The starting design was a nanobody directed at large ribosomal subunit protein uL24 from the Parcubacteria group. All structures and binding outcomes here were predicted by computation, and none was measured in an assay.

Target sequence: MNFKSGEQVIIIKGQSRGKKGKILQVFPKKNLVVVEGVNERTRHIRNRRGRDKGQKVSFFAPLNVANVMLFCSKCNKPRRNKIFVSTDGKKQKVCVKCNSVFGI

Starting nanobody: QVQLQESGGGLVQPGGSLRLSCAASGSSIILDEMGWYRQAPGKQRELVAAILTNGGASYADSVKGRFTISRDNAKNTVYLQMNSLKPEDTAVYYCTAVSFDSDRAYWGQGTQVTVSS

Here is the predicted structure of the unmutated complex.
Amino acid sequence: MNFKSGEQVIIIKGQSRGKKGKILQVFPKKNLVVVEGVNERTRHIRNRRGRDKGQKVSFFAPLNVANVMLFCSKCNKPRRNKIFVSTDGKKQKVCVKCNSVFGI
Amino acid sequence: QVQLQESGGGLVQPGGSLRLSCAASGSSIILDEMGWYRQAPGKQRELVAAILTNGGASYADSVKGRFTISRDNAKNTVYLQMNSLKPEDTAVYYCTAVSFDSDRAYWGQGTQVTVSS
Repeated sequence: MNFKSGEQVIIIKGQSRGKKGKILQVFPKKNLVVVEGVNERTRHIRNRRGRDKGQKVSFFAPLNVANVMLFCSKCNKPRRNKIFVSTDGKKQKVCVKCNSVFGI
Repeated sequence: QVQLQESGGGLVQPGGSLRLSCAASGSSIILDEMGWYRQAPGKQRELVAAILTNGGASYADSVKGRFTISRDNAKNTVYLQMNSLKPEDTAVYYCTAVSFDSDRAYWGQGTQVTVSS
């Protein structure tokens, strides 16, 4: 899994293609990610005793990782990353073209 | 099957604080997202905050910096710490939960929050 929570991505396939968002959670074993603002779904509560009908919950549903790429804000494009290791040993994902750091 | 029970609502002065709690019971299914909606009189229901099992949270713009959502996965409980409350925060607050695998959503019955001088 190349993605981590907090990283900016763009959707490259499917109905959400072209949308950008921050990864909220990754599911490595399922190859899924939840992206803020992307793949919104609405679900009704089933009939409950003593409550009003028509109540709905909206949420950002998981997407397959094959549908997303990291988004470089400096290049303003989807980009692959490389790993930069700083002098103190910290690893950072950087854009292969401009070396800006992905995520915050 | 899954039941959500809110608590912690009440009457508070502007600038005050409240902490809402919501416990989920009934089923052992994983509740991937828990959150809070609110509905003021005469207005549409709006999302306030939501949180995933890893702690990843999102907030409505109107509450950012004032409200903090958290959860205790062992207790299946979500919390909403509401600080710097304003009269416009007056609403019924509803706990919500979502299971991704079952594609189901759940609501609580709501708890009233009133911010009045």

Residues are numbered sequentially along each chain, not by an antibody scheme. The binder lay mainly across the target's strands. In CDR2, Leu52, Thr53 and Asn54 gathered around target Gln25. In CDR3, Phe100 rested against target Phe27, Val34, Phe59 and Pro62, while Asp101 and Asp103 formed salt bridges with target Lys30 and Arg43. Binder Tyr37, Thr96, Ala105 and Trp107 surrounded target Val57. Each design was made from, and compared with, the best so far, called the parent sequence.

## Design 1

With Val98Ser and Tyr106Ile in place in CDR3, predicted binding fell sharply. Val98 had packed against target Phe59, whereas Tyr106 only grazed target Ile45. The variant had no reliable pose. A small polar serine may be a poor partner for an aromatic ring, but the two mutations were not separated.

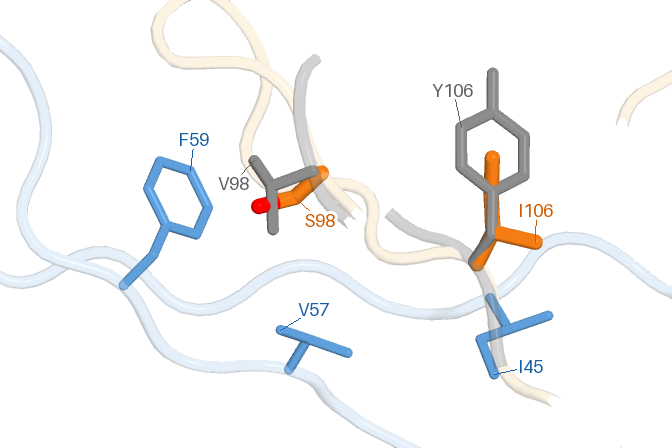
Val98Ser and Tyr106Ile overlaid on the parent pose near target Ile45, Val57 and Phe59, with old side chains gray, new ones orange and target residues blue. Dashes in these pictures mark polar contacts in a single prediction; a bond that most other predictions lack is treated as absent in the text.

## Design 2

Following Gly56Ile in CDR2 and Phe100Trp in CDR3, the target was predicted to be bound far worse than by the parent sequence. Gly56 had made no steady contact, while Phe100 filled the hydrophobic patch around target Phe27 and Phe59. No dependable pose emerged. Tryptophan may have fitted that patch poorly, or isoleucine may have strained a backbone that needed glycine.

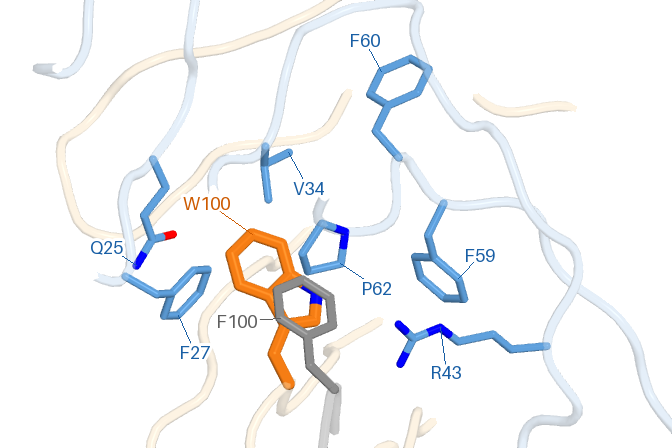
Phe100Trp with target Phe27, Val34, Phe59 and Pro62.

## Design 3

There was reason to expect that Leu52Met and Val98Ile made binding neither stronger nor weaker. Met52 kept leucine's contacts with target Leu24 and Gln25 and reached Val34. Ile98 added target Val57 to Phe59, and binder Ser58 gained a hydrogen bond to target Glu36. Both replacements preserved hydrophobic character, yet the extra contacts brought no evident gain, and the parent stayed.

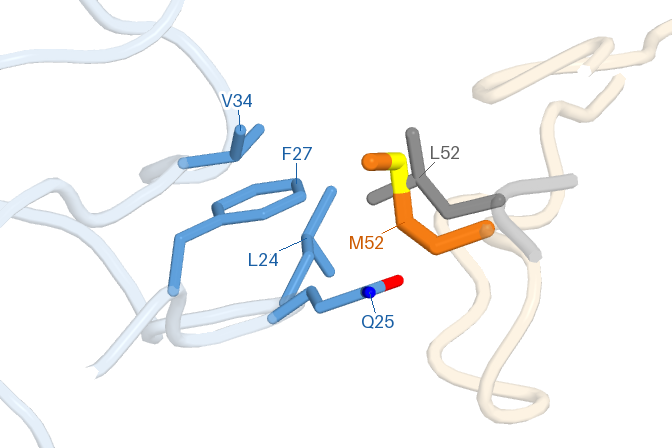
Leu52Met with target Leu24, Gln25, Phe27 and Val34.

## Design 4

Leu52Ile, within CDR2, strongly disfavored predicted binding. Leucine had packed against target Leu24 and Gln25, but its isomer could not be placed with confidence. Isoleucine branches right beside the backbone, so shape probably mattered here as well as hydrophobicity.

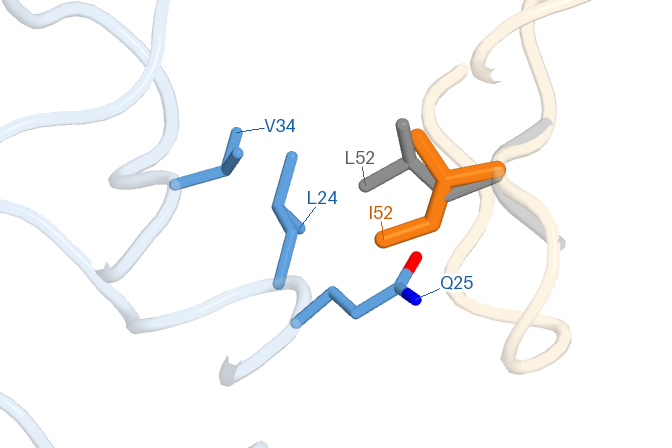
Leu52Ile overlaid on the parent pose near target Leu24, Gln25 and Val34.

## Design 5

Leu52Trp with Val98Leu pushed predicted binding essentially nowhere. Trp52 extended its packing to target Phe27 and Val34, Leu98 touched target Arg43 as well as Phe59, and binder Ser58 met target Glu36. However, Asn54 lost its hydrogen bond to the target's Leu24 backbone, and Phe100 lost target Val34. Gains and losses may have cancelled, and the starting design remained the parent.

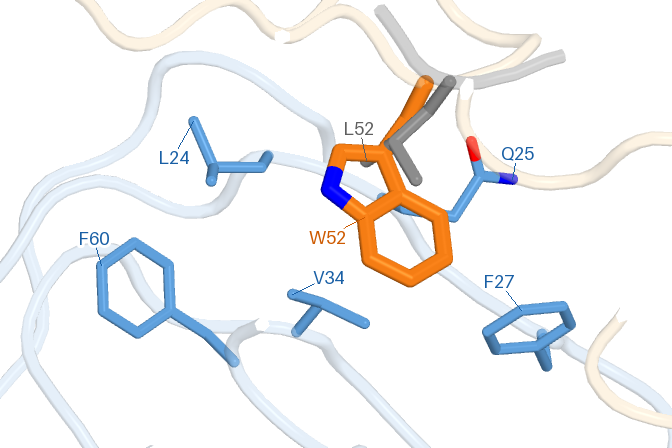
Leu52Trp with target Leu24, Gln25, Phe27, Val34 and Phe60.

## Design 6

Asn54Lys and Ala105Trp were a probable improvement in binding. In CDR3, Ala105 had touched only target Val57, whereas Trp105 spread over target Arg43, Ile45, Val57, Ser58 and Phe59. Its broad ring plausibly covered surface that a methyl group could not reach.

In CDR2, Lys54 gave up asparagine's hydrogen bonds to target Ser5 and Leu24, but kept packing on Gln25 and bonded to it through its own backbone. Binder Glu33 also gained contact with target Phe59, and binder Ser58 packed on and hydrogen-bonded to target Glu36. Neither mutation could be credited alone, and both were carried forward in the new parent.

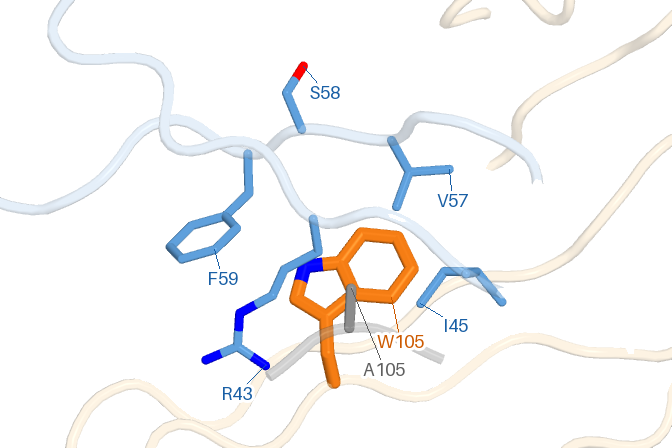
Ala105Trp with target Arg43, Ile45, Val57, Ser58 and Phe59.

## Design 7

With Gly56Glu in place, predicted binding dropped steeply. Gly56 had merely brushed target Leu24, and the variant had no trustworthy pose. That slight contact did not explain the loss. As may have happened with isoleucine, a side chain perhaps crowded CDR2 or restricted its backbone.

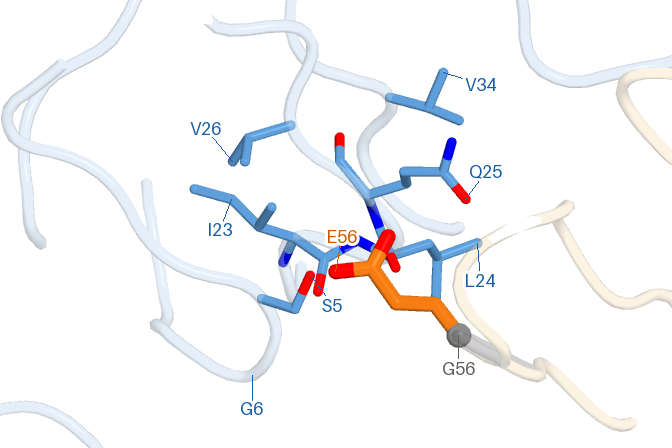
Gly56Glu overlaid on the parent pose near target Leu24, Gln25 and Val34.

## Design 8

Following Lys54Ser and Asp103Glu, the target was expected to be bound much more weakly than by the parent sequence. Lys54 had lain against target Gln25. In this parent, Asp103 had formed a salt bridge with target Arg41 and a backbone hydrogen bond to Arg43. With no convincing pose, the cause stayed open: serine offered less packing, and glutamate kept the charge but may have misplaced it.

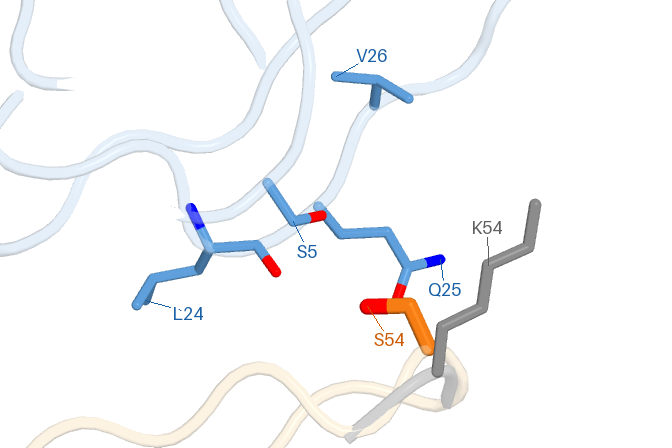
Lys54Ser overlaid on the parent pose near target Ser5, Leu24, Gln25 and Val26.

## Design 9

There was reason to expect that Ser58Asn, in the binder's CDR2, made binding weaker. Asparagine packed against target Leu24, Glu36 and Phe60 but lacked serine's hydrogen bond to Glu36, and binder Glu33 lost target Phe59. Wider packing apparently did not make up for a well-placed hydroxyl.

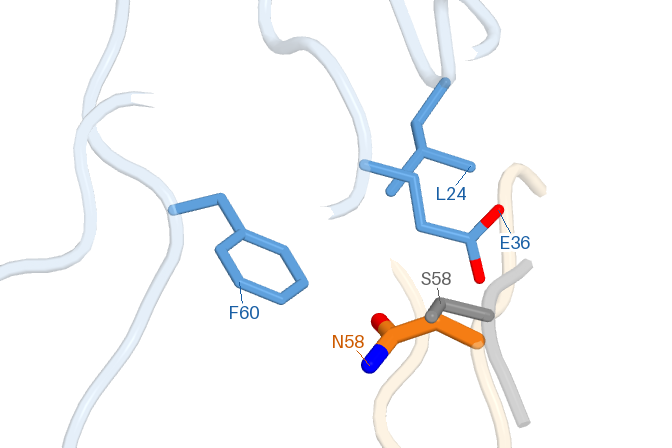
Binder Ser58Asn with target Leu24, Glu36 and Phe60.

## Design 10

Lys54Asn and Phe100Leu together weighed heavily against predicted binding. The first restored the starting residue beside target Gln25, and the second removed the ring lying against target Phe27 and Phe59. No pose was well supported. Since Asn54 had been compatible with the starting pose, suspicion fell on Leu100, though this pair could not settle it.

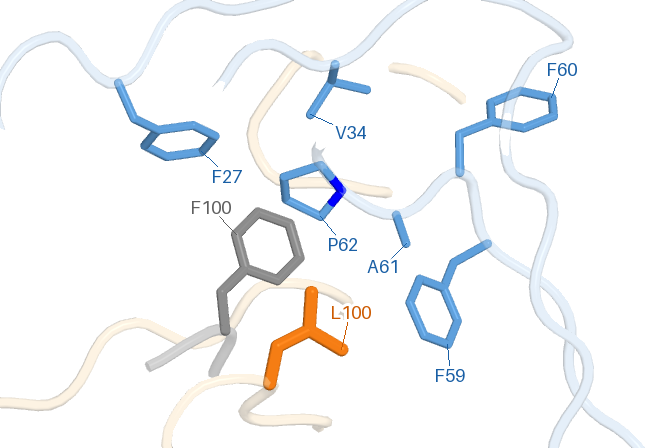
Phe100Leu with target Phe27, Val34, Phe59 and Pro62.

## Design 11

Lys54Gly pushed predicted binding far downward. The backbone hydrogen bond to target Gln25 survived, but the packing on it vanished, and binder Ser58 lost its hydrogen bond to target Glu36. The side chain at 54 probably helped seat CDR2, and glycine may also have loosened the loop.

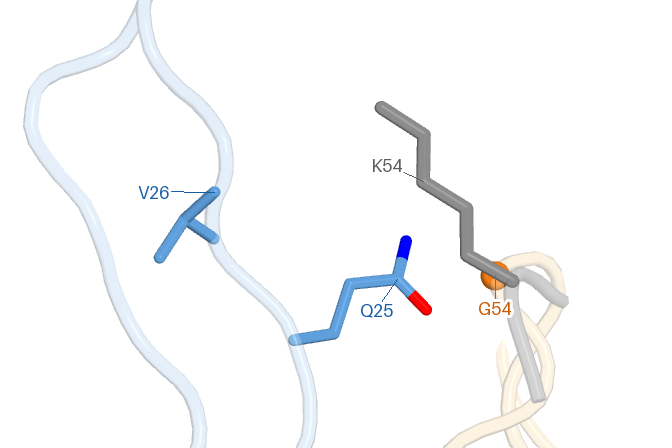
Lys54Gly with target Gln25 and Val26.

## Design 12

Leu52Glu and Ser58Asn, both in CDR2, were a probable severe impairment to binding. Leu52 had packed on target Leu24, Gln25 and Val34, and binder Ser58 had bonded to target Glu36. The variant gave no credible pose. Ser58Asn alone had cost less, suggesting added harm from a charge against this largely nonpolar surface.

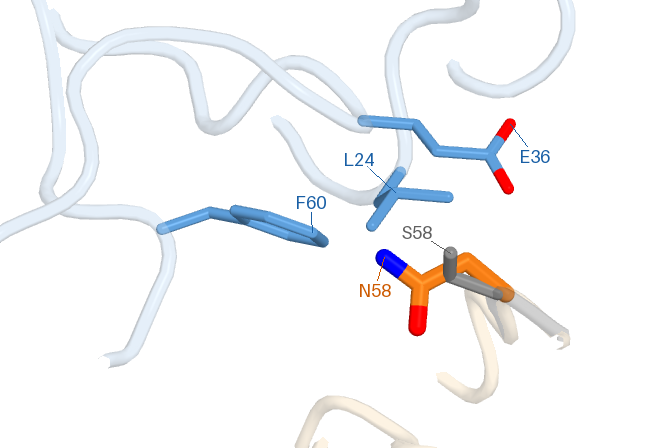
Binder Ser58Asn overlaid on the parent pose near target Leu24, Glu36 and Phe60.

## Design 13

With Phe100Leu alone in place, predicted binding fell a long way. No reliable arrangement replaced phenylalanine's packing on target Phe27, Val34, Phe59 and Pro62. This mutation was therefore enough to account for Design 10. Leucine, though hydrophobic, presumably lacked the flat surface needed among the target's rings.

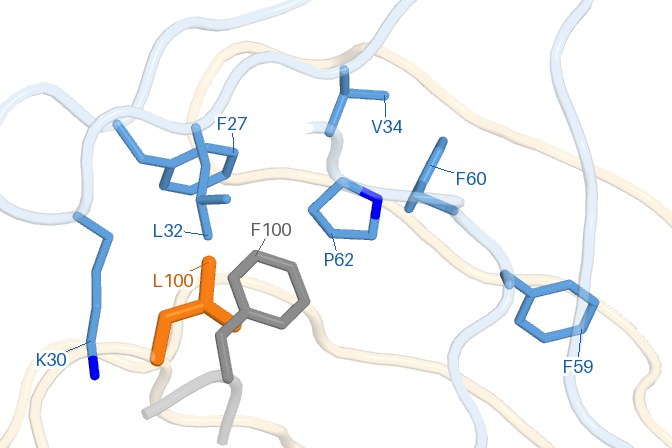
Phe100Leu with target Phe27, Lys30, Val34, Phe59 and Pro62.

## Design 14

Following Glu33Arg in CDR1, the target was predicted to be bound worse than by the parent sequence. Arginine still packed on target Phe59, but binder Ser58 lost its hydrogen bond to target Glu36. A longer, positive side chain may have shifted the fit against this lysine- and arginine-rich target.

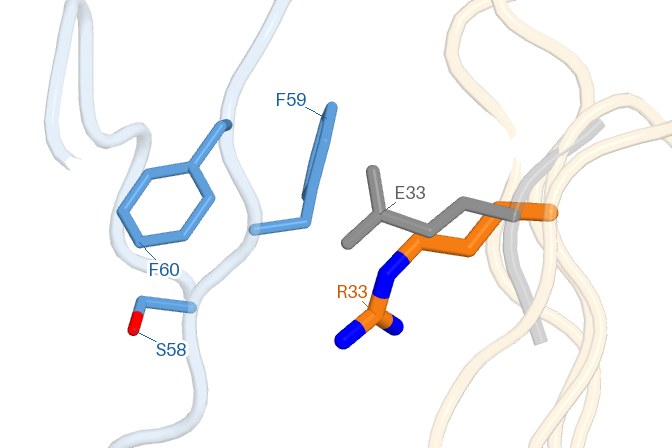
Glu33Arg with target Ser58, Phe59 and Phe60.

## Design 15

There was reason to expect that Glu33Gln made binding stronger. Glutamine retained the packing on target Phe59 and added a hydrogen bond to the backbone of target Phe60. Its amide has roughly glutamate's shape but is neutral and can donate a hydrogen bond, which likely suited this strand. The mutation was kept in the new parent.

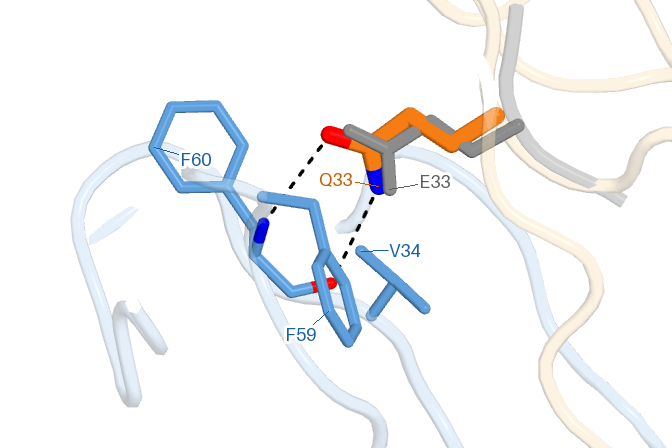
Glu33Gln with target Val34, Phe59 and Phe60.

## Design 16

Leu52Ser and Lys54Thr strongly disfavored predicted binding. Ser52 hydrogen-bonded to the target's Leu24 backbone but no longer packed on Leu24 or Val34. Thr54 left target Gln25 to bond with Ser5 and Val26. Binder Asp32 picked up target Gln25 and Phe27, while Gln33 lost both target Phe59 and Phe60, and Thr53 lost its backbone bond to target Gln25. The new polar contacts seemingly came at the price of better ones, though neither mutation was tested alone.

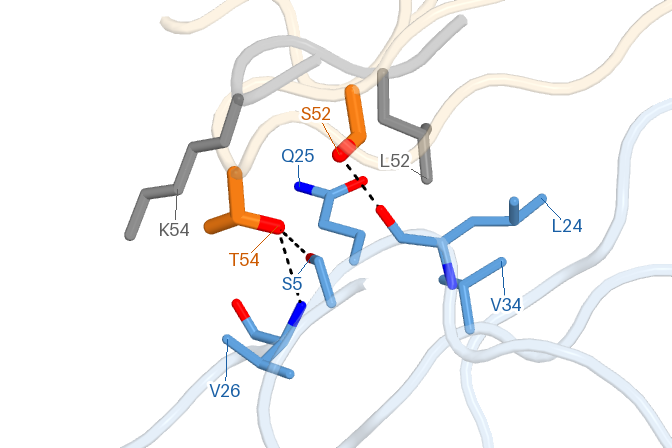
Leu52Ser and Lys54Thr with target Ser5, Leu24, Gln25, Val26 and Val34.

## The best design and what the target favored

Design 15, carrying Glu33Gln, Asn54Lys and Ala105Trp, was the best overall. It was predicted to bind far better than the starting design, with moderate confidence in its interface.

Final nanobody: QVQLQESGGGLVQPGGSLRLSCAASGSSIILDQMGWYRQAPGKQRELVAAILTKGGASYADSVKGRFTISRDNAKNTVYLQMNSLKPEDTAVYYCTAVSFDSDRWYWGQGTQVTVSS

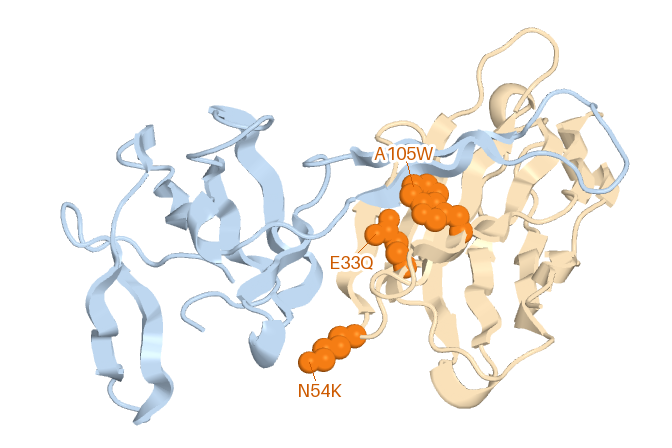
The final complex, with the target pale blue, the binder pale orange and the side chains that differ from the start as orange spheres.

The predictions favored a hydrophobic core in CDR3: phenylalanine at 100 against target Phe27 and Phe59, an aliphatic residue at 98, and tryptophan at 105, gained together with Lys54, across target Arg43 and Val57 to Phe59. Binder Asp101 and Asp103 supplied salt bridges to target Lys30 and Arg43, and framework Tyr37 and Trp107 stayed in contact with the same strands.

In CDR2, they favored leucine at 52, with methionine or tryptophan tolerated in paired mutations, a side chain at 54 that packed on target Gln25, glycine at 56, and serine at 58 facing target Glu36. In CDR1, they favored neutral glutamine at 33, bonded to the target's Phe60 backbone.

They argued against isoleucine at 52, glycine at 54, glutamate at 56, asparagine at 58, leucine at 100 and arginine at 33. Polar residues at 52 or 98 also fared badly, though only pairs were tested. Additional contacts alone did not reliably improve predicted binding.